Student: The target is the Activator of Hsp90 ATPase homologue 1/2-like C-terminal domain-containing protein from Psychromicrobium.

Target sequence: MATHSIGTIQTEGETKWLVLERQLSGSKEATWRAITDPALLDRFIGRWEGDPSSGEVSFFMTAEGSTEASTYRVLECSPTEKLIVESDFMGTVWHLQLTVQDNGGASSLRFAQRIDDGITLSDVGPGWEYYLDRLVAVESGESVDSIVWDDYYPSAAYQALQG

Starting nanobody, numbered sequentially: DVQLVESGGGSVQAGGSLRLSCAASGKTDDIRAMGWFRQAPGKEREGVAAGRFYGDDPYYADSVKGRFTVSLDNAENTVYLQMNSLKPEDTALYYCAASTSILLVLSLPESYQYWGQGTQVTVSS

This is the structural model for those sequences.
């Protein structure tokens, strides 16, 4: 069963981050594939297309039924270690960092979203809890169908973090 | 496959009130949020007010807080905007929007997949 926990707010100078962590049974290489291989990623959230070496990819949020792509800039891609991506939609920045670490042959994943202007924790927090639990289910061979959105929203805990 | 129909726009004097409504029809089972955006001449489209179905924490732009109220009718897939104490600065084309997204920020147009044609609100001084 996937471990579920509410994210935390971490402050780095004047910058605030929403941070979610998950423990995964696969190696860091397996977890890296799950978050970067388009077919594996599509099993829980969506797929990307394009050439990451060009610095941009198109991302389709297929789990939500979207047929329109969002452009994500690839700011860092350090295999098995760190992925930093960013999208800028109408002046609202979605800056995301994923860090994968070895954990005794298994792995841990740290997801961090920078809380820029226009990002509301009570909106994005439950969504990332939901998608990260779907990732854990896929990685462990369990069905994503057992992860039900109605269990995540509304979230009194994220409303409290929002302030 | 989702259609949005706005109504309730019109002309009023400053200090007046208007009530907008917008009903969603078609394939509505996955709609999770609805809201109102506006665009004044020469300006960018901006979020006005929005809410999630079954939610209790709607979004309001700072410029409308305390004057506008958004409400959603879960059974009818309908969103309303009660606009009180209207100002000339509220003059704009008001758009209804609907979202099927899970990763959804109520204030962000990128969160919304379906849009109405808009209804004009004109506030004279």
């Amino acid at each position: 069963m996937a471990t579920h926990s509410i994210g935390t707010i971490q402050t780095e100078g004047e910058t605030k981050w929403l941070v979610l962590e998950r423990q995964l049974s696969g190696s860091k290489e397996a977890t890296w594939r799950a978050i970067t291989d388009p077919a594996l990623l599509d099993r829980f959230i969506g797929r990307w297309e394009g050439d990451p070496s060009s610095g941009e990819v198109s991302f389709f949020m297929t789990a939500e039924g979207s047929t329109e792509a969002s452009t994500y800039r690839v700011l860092e891609c350090s295999p098995t270690e760190k992925l930093i991506v960013e999208s800028d939609f109408m002046g609202t920045v979605w800056h995301l960092q994923l860090t994968v670490q070895d954990n005794g042959g298994a792995s841990s994943l740290r997801f961090a979203q920078r809380i820029d202007d226009g990002i509301t924790l009570s909106d994005v927090g439950p969504g990332w809890e939901y998608y990260l639990d779907r990732l854990v289910a896929v990685e462990s061979g369990e069905s994503v169908d057992s992860i039900v959105w109605d269990d995540y929203y509304p979230s009194a805990a994220y409303q409290a973090l929002q302030g | 496959d989702v259609q949005l129909v706005e109504s309730g726009g019109g002309s009023v004097q400053a200090g007046g009130s208007l009530r907008l409504s917008c009903a969603a029809s078609g394939k509505t089972d996955d709609i999770r949020a609805m809201g109102w955006f506006r665009q004044a001449p020469g300006k960018e489209r901006e979020g006005v007010a929005a809410g999630r179905f079954y939610g209790d924490d709607p979004y309001y732009a700072d410029s409308v807080k305390g004057r506008f109220t958004v409400s959603l009718d879960n059974a009818e897939n309908t969103v309303y905007l009660q606009m009180n104490s209207l100002k000339p600065e509220d003059t704009a084309l008001y758009y209804c929007a609907a979202s099927t997204s899970i990763l959804l920020v109520l204030s962000l147009p990128e969160s919304y997949q379906y849009w109405g044609q808009g209804t004009q609100v004109t506030v004279s001084s």

Tutor: Every structure and binding effect discussed here is predicted by computation, not measured.

Student: How does the mutant D56F/L103N fare?

Tutor: It is far inferior by the score. In the parent sequence, Leu103 in CDR3 nestles against the target's Met61, Gly127, Trp128 and Tyr131, while Asp56 in CDR2 hydrogen-bonds to the target's Gln159. The mutant has no reliable predicted pose. Polar asparagine probably suits that hydrophobic pocket poorly, though phenylalanine also cannot keep the aspartate's bond.

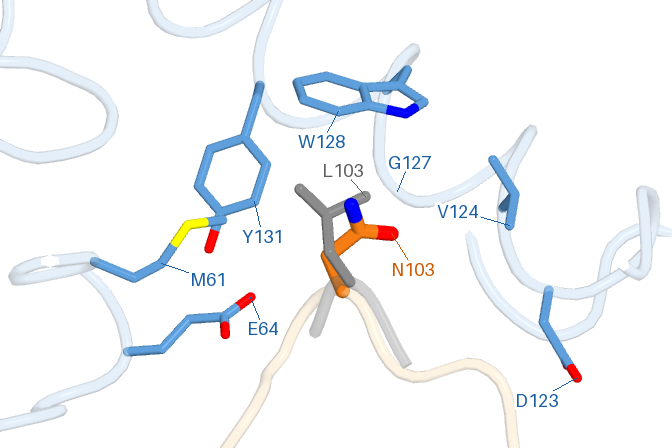
L103N near the target's Met61, Trp128 and Tyr131, with the old side chain gray, the new one orange and target residues blue. Each close-up shows one of several predicted models, with close polar atoms joined by dashes; the description keeps to bonds found in a majority of the models.

Student: What about L106T/P109N?

Tutor: By the score, that is inferior. Both positions are in CDR3, where Leu106 makes a backbone hydrogen bond to the target's Asp123 and Pro109 rests on its Met90. The mutant cannot be placed with confidence. Losing proline's rigidity may loosen the loop, but either change could be responsible.

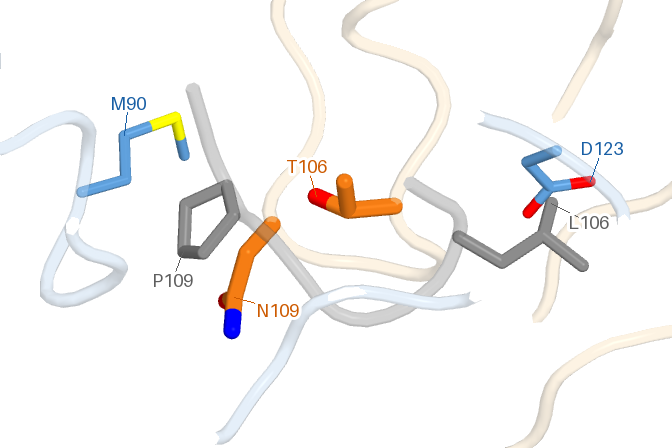
L106T and P109N with the target's Met90 and Asp123.

Student: And S101T/E110G?

Tutor: This mutant is inferior by the score. The parent's Ser101 hydrogen-bonds to the target's Glu64, and Glu110 lies against the target's Phe89 and Trp94, hydrogen-bonding to the latter. Threonine keeps a hydroxyl, whereas glycine removes a whole side chain, perhaps the greater disturbance. The new pose is too uncertain to tell.

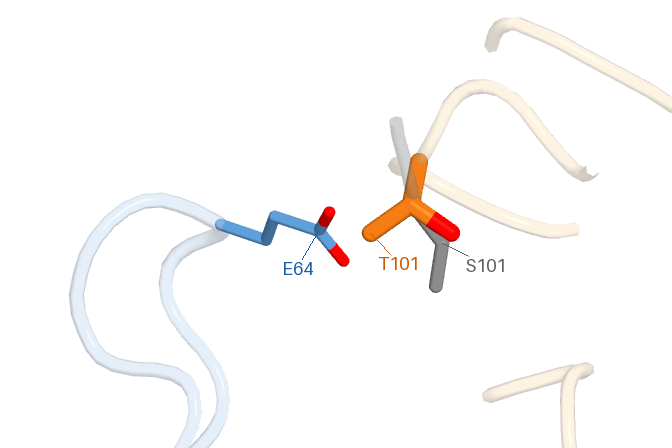
S101T laid onto the parent's pose, beside the target's Glu64.

Student: What does G55Q/L106F do?

Tutor: It comes out far inferior by the score. Gly55 in CDR2 only grazes the target's Tyr153, and Leu106 bonds to the target's Asp123 through its backbone. Both changes add bulk, and no dependable pose emerges. Glycine may permit a backbone shape that other residues resist.

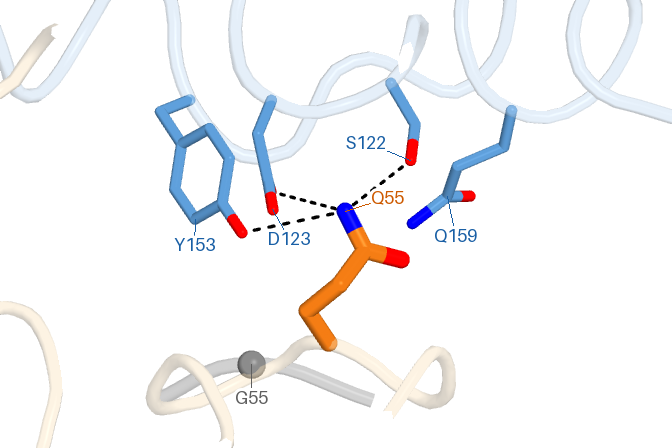
G55Q near the target's Asp123, Tyr153 and Gln159.

Student: How about L103V/L104I?

Tutor: The score rates it far inferior, and its placement is unresolved. The parent's Leu104 merely brushes the target's Asp123 and Val124, but Leu103 occupies the pocket by Trp128 and Tyr131. Valine is hydrophobic yet shorter, so it may leave that space underfilled. Both replacements also branch close to the backbone, which could strain the loop.

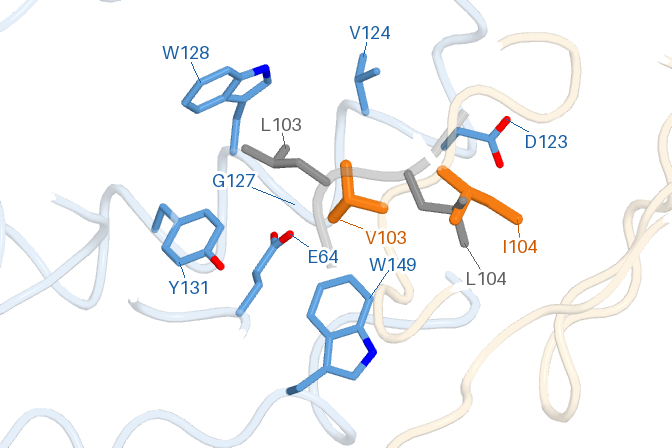
L103V and L104I laid onto the parent's pose, near the target's Asp123, Val124, Trp128 and Tyr131.

Student: What happens with I102V/V105M?

Tutor: It is inferior by the score. The parent's Ile102 sits against the target's Glu64, Tyr130, Tyr131 and Trp149, with a backbone hydrogen bond to Glu64. Nearby, Val105 leans on the target's Trp94. One side chain shrinks and the other lengthens, and without a trustworthy pose neither can be singled out.

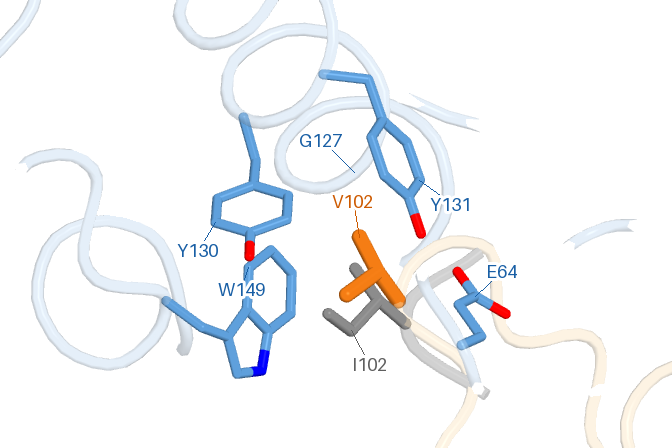
I102V among the target's Glu64, Tyr130, Tyr131 and Trp149.

Student: And R52Q/S101T?

Tutor: That pair is far inferior by the score, with no convincing pose. Arg52 in CDR2 forms a salt bridge with the target's Asp123 and lies against its Tyr153. Neutral glutamine cannot supply that charge pairing, a plausible cause, although the parent's Ser101, which bonds to the target's Glu64, changes too.

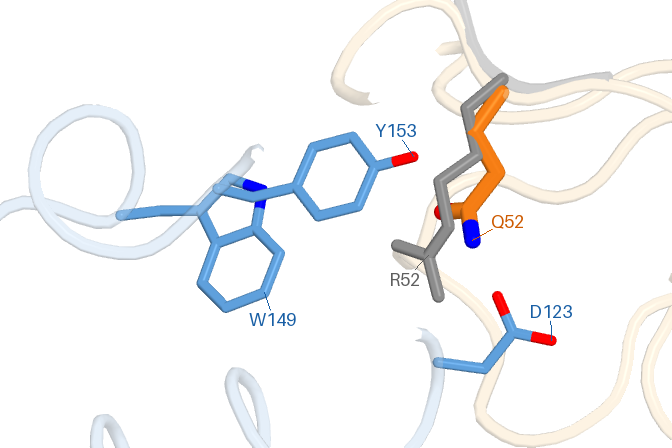
R52Q laid onto the parent's pose, near the target's Asp123, Trp149 and Tyr153.

Student: Where does V105S/P109F land?

Tutor: By the score, it is inferior to the parent sequence. The binder's Val105 and Pro109 cover the target's Trp94 and Met90 respectively. Serine offers less hydrophobic surface, and phenylalanine replaces a compact, rigid residue with a bulky one. Either might unsettle CDR3, but the pose is uncertain.

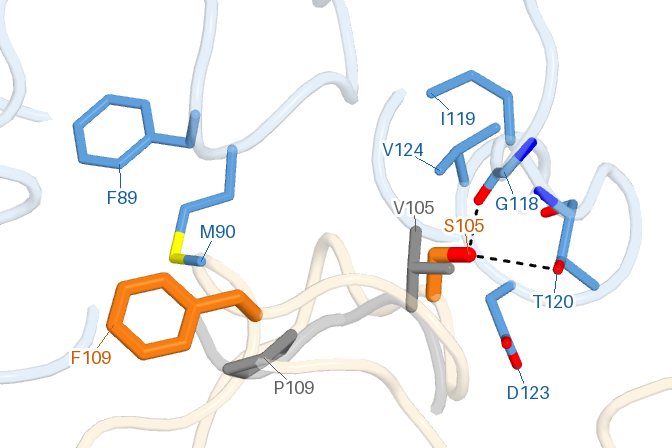
V105S and P109F near the target's Phe89, Met90 and Val124.

Student: What about Y54D/G55E?

Tutor: Far inferior by the score, and it cannot be positioned reliably. The parent's Tyr54 and Gly55 only skim the target's Pro154 and Tyr153, so lost contacts explain little. Extra negative charge beside the binder's Asp56 and Asp57 may be unfavorable, as may losing the glycine.

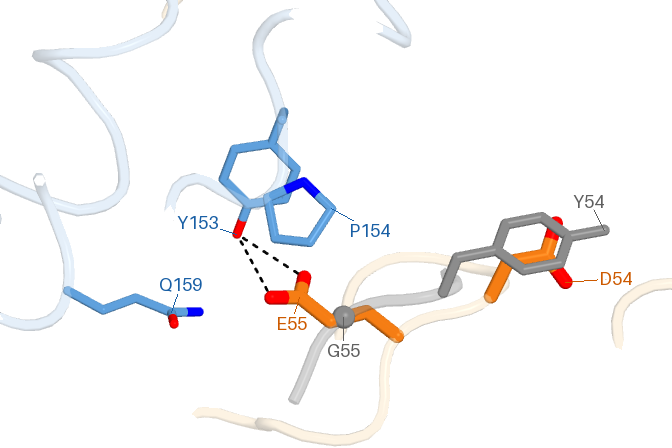
Y54D and G55E near the target's Tyr153, Pro154 and Gln159.

Student: How does S101F/L103F compare?

Tutor: It is far superior by the score and becomes the parent sequence. Phe103 keeps leucine's contacts, including the backbone hydrogen bond to the target's Glu64, and also reaches the target's Phe89, Trp94 and Val124. A broad ring plausibly fills this aromatic pocket, between helix and strands, more completely. Phe101 trades serine's hydrogen bond for packing against the target's Glu64, Ser66 and Met90.

The pose also shifts. The binder's Thr100 gains a hydrogen bond to the target's Glu64 backbone. Its Val105 and Leu108 move onto the target's Met90, leaving Trp94 and Thr92 respectively, and its Leu106 loses the bond to Asp123. The gain belongs to the two changes together.

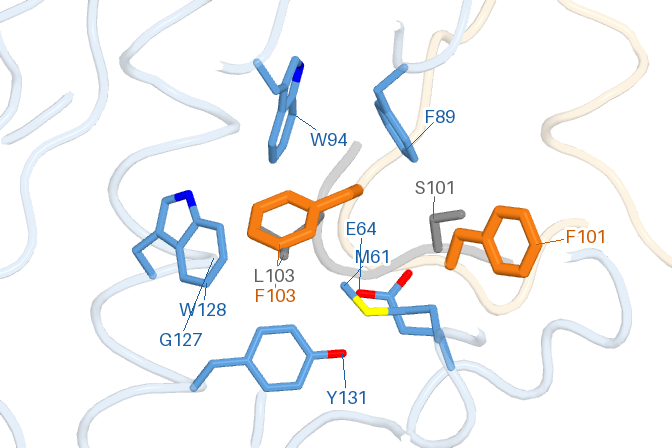
S101F and L103F with the target's Met61, Glu64, Phe89, Trp94, Trp128 and Tyr131.

Student: What does Y54G/T100I do to that parent?

Tutor: The mutant is superior by the score, so both changes carry forward. In the shifted pose Tyr54 rests on the target's Pro154, whereas Gly54 hardly meets it or Tyr153. Ile100 gives up threonine's hydrogen bond and only grazes the target's Glu64. These thinner contacts do not explain the gain, though glycine might let CDR2 relax.

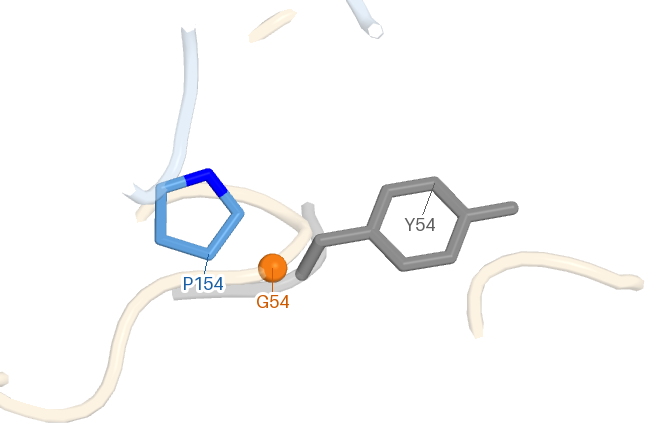
Y54G beside the target's Pro154.

Student: And G54L/D56Y?

Tutor: Inferior by the score. The binder's Gly54 and Asp56 make only glancing contacts in the parent. Leu54 now presses on the target's Pro154, Tyr56 meets Pro154 and Gln159, and the binder's Asp57 gains a hydrogen bond to Gln159. More contact with this edge of the site evidently does not guarantee stronger predicted binding.

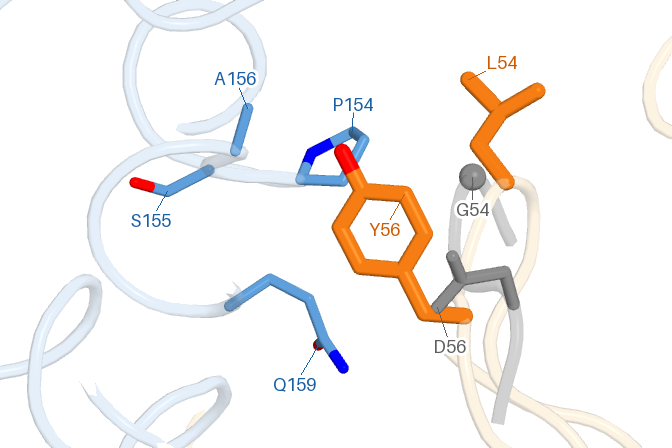
G54L and D56Y near the target's Pro154 and Gln159.

Student: What about I102M/S111G?

Tutor: The score makes it far inferior, and no credible pose remains. The parent's Ile102 fits against the target's Tyr130, Tyr131 and Trp149, while Ser111 touches its Met90. Long, flexible methionine may fit less neatly than a compact branched residue, and glycine could slacken CDR3.

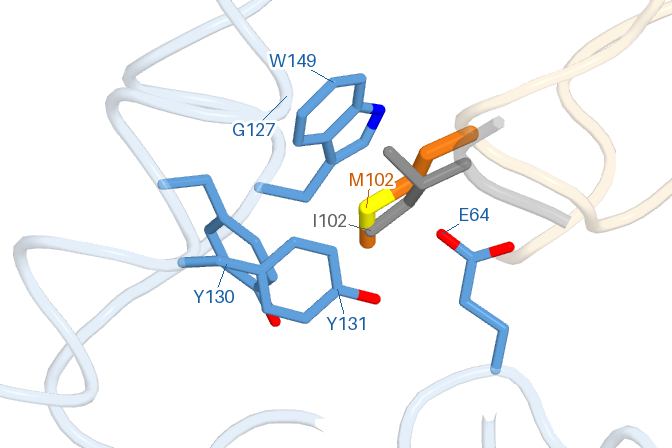
I102M among the target's Glu64, Tyr130, Tyr131 and Trp149.

Student: How does G55V/L104Y turn out?

Tutor: It is far inferior by the score. Val55 contacts the target's Pro154, where glycine only brushed Tyr153. Position 104 stays peripheral, with its light touch moving from the target's Phe89 to Met90. The binder's Arg52 gains a hydrogen bond to the target's Tyr153 but loses packing against Asp123, hinting that a side chain at 55 disturbs CDR2.

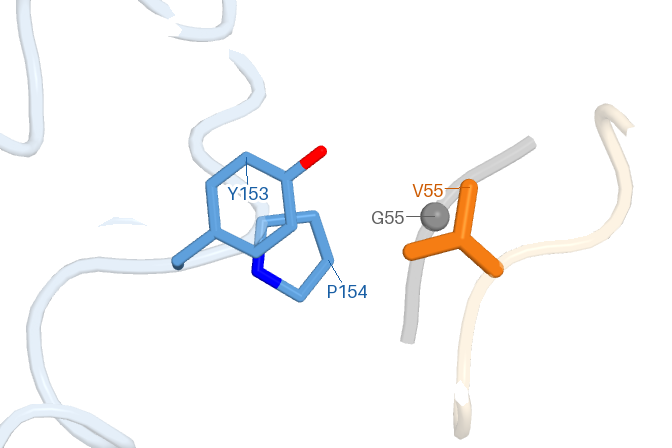
G55V beside the target's Tyr153 and Pro154.

Student: And F101A/I102V?

Tutor: This one is superior by the score and becomes the parent sequence. Ala101 sits against the target's Glu64, giving up phenylalanine's contacts with Ser66 and Met90. Val102 keeps isoleucine's contacts and adds the target's Gly127. Elsewhere in the binder, Arg32 in CDR1 gains a hydrogen bond to the target's Tyr130, Ile100 settles against Glu64, and Ser111 leaves Met90.

Smaller side chains may let the loop seat more closely. The ring at 101 proves dispensable, which suggests Phe103 drives the earlier gain. I102V also appears in an inferior mutant, with V105M, so its effect may depend on its surroundings.

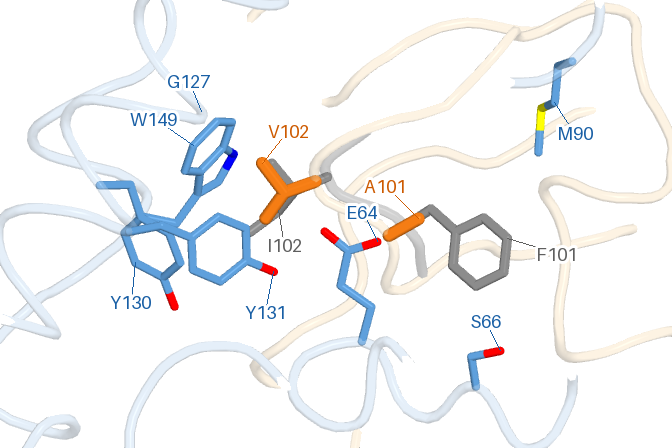
F101A and I102V with the target's Glu64, Met90, Gly127, Tyr130 and Trp149.

Student: What happens with R52A/F103H?

Tutor: By the score it is far inferior, and its pose is unreliable. Alanine cannot make Arg52's salt bridge to the target's Asp123. Histidine keeps a ring at 103, but a smaller, more polar one, probably a poorer match for the target's Phe89, Trp94 and Trp128. Either loss could account for the drop.

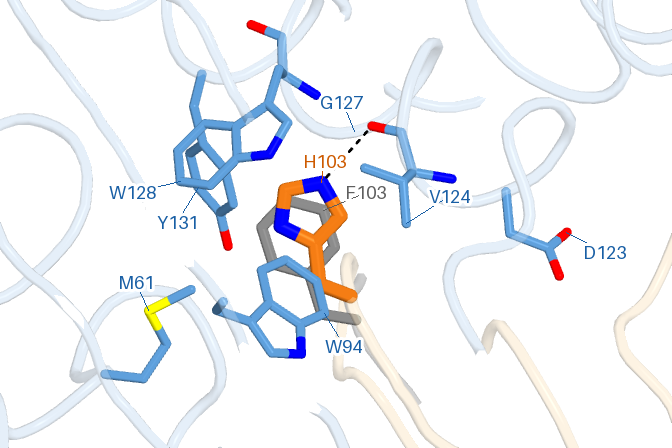
F103H among the target's Met61, Trp94, Trp128 and Tyr131.

Student: How about R32M/G55L?

Tutor: The mutant ranks far inferior by the score. Met32 still lies against the target's Trp149 but lacks arginine's hydrogen bond to Tyr130. Leu55 presses on the target's Tyr153, which glycine only skimmed, and the binder's Arg52 gains a hydrogen bond to that tyrosine. The lost bond and the lost glycine are both suspects.

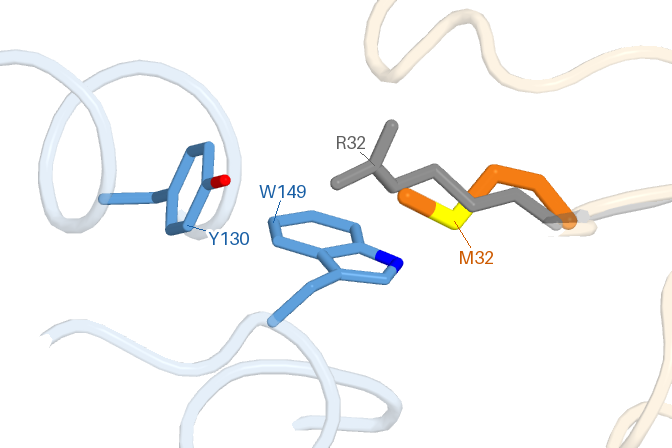
R32M beside the target's Tyr130 and Trp149.

Student: And R32I/G54F?

Tutor: It is far inferior by the score. Ile32 likewise keeps contact with the target's Trp149 while losing the bond to Tyr130, and Phe54 only brushes the target's Asp150 and Pro154. Gly55 is intact here, which strengthens the case for Arg32, though the added bulk at 54 may contribute.

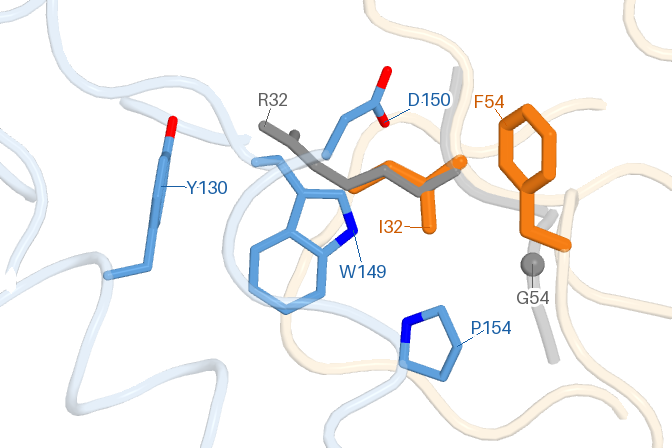
R32I and G54F near the target's Tyr130, Trp149, Asp150 and Pro154.

Student: Which design is best overall?

Tutor: The one carrying Y54G/T100I/S101A/I102V/L103F. It is far superior to the starting nanobody by the score, and its interface is predicted with confidence.

Its sequence is: DVQLVESGGGSVQAGGSLRLSCAASGKTDDIRAMGWFRQAPGKEREGVAAGRFGGDDPYYADSVKGRFTVSLDNAENTVYLQMNSLKPEDTALYYCAASIAVFLVLSLPESYQYWGQGTQVTVSS

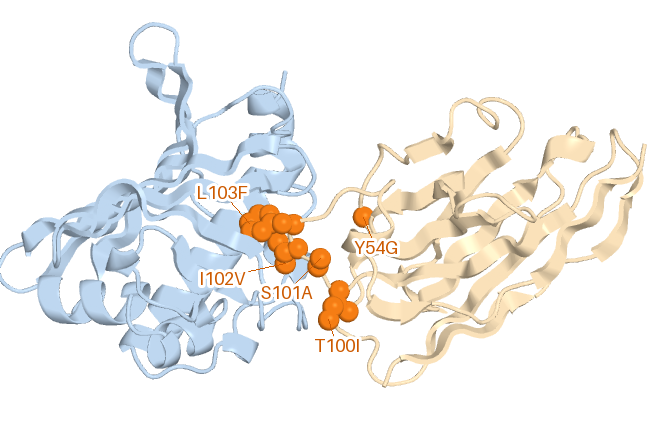
The final complex, with the target pale blue, the binder pale orange and side chains that differ from the start as orange spheres.

Student: So what does this target want from a binder?

Tutor: The predictions favor a hydrophobic CDR3 centered on Phe103, filling the pocket formed by the target's Met61, Phe89, Trp94, Val124, Gly127, Trp128 and Tyr131. Beside it, they favor a compact branched residue at 102 against the target's Tyr130, Tyr131 and Trp149, with the backbone at both positions hydrogen-bonding to Glu64. The binder's Ile100 and small Ala101 also rest on Glu64, while its Val105 and Leu108 cover the target's Met90.

They favor two arginines as well, each combining a polar bond with packing on an aromatic ring. The binder's Arg52 pairs with the target's Asp123 and lies on Tyr153, and its Arg32 bonds to Tyr130 and lies on Trp149. In CDR2, glycine is preferred at 54 and 55.

The predictions argue against smaller or polar residues at 103, methionine at 102, replacing either arginine, and adding bulk or negative charge at 54 and 55. Because every mutant pairs two changes, each of these single-position preferences remains an inference.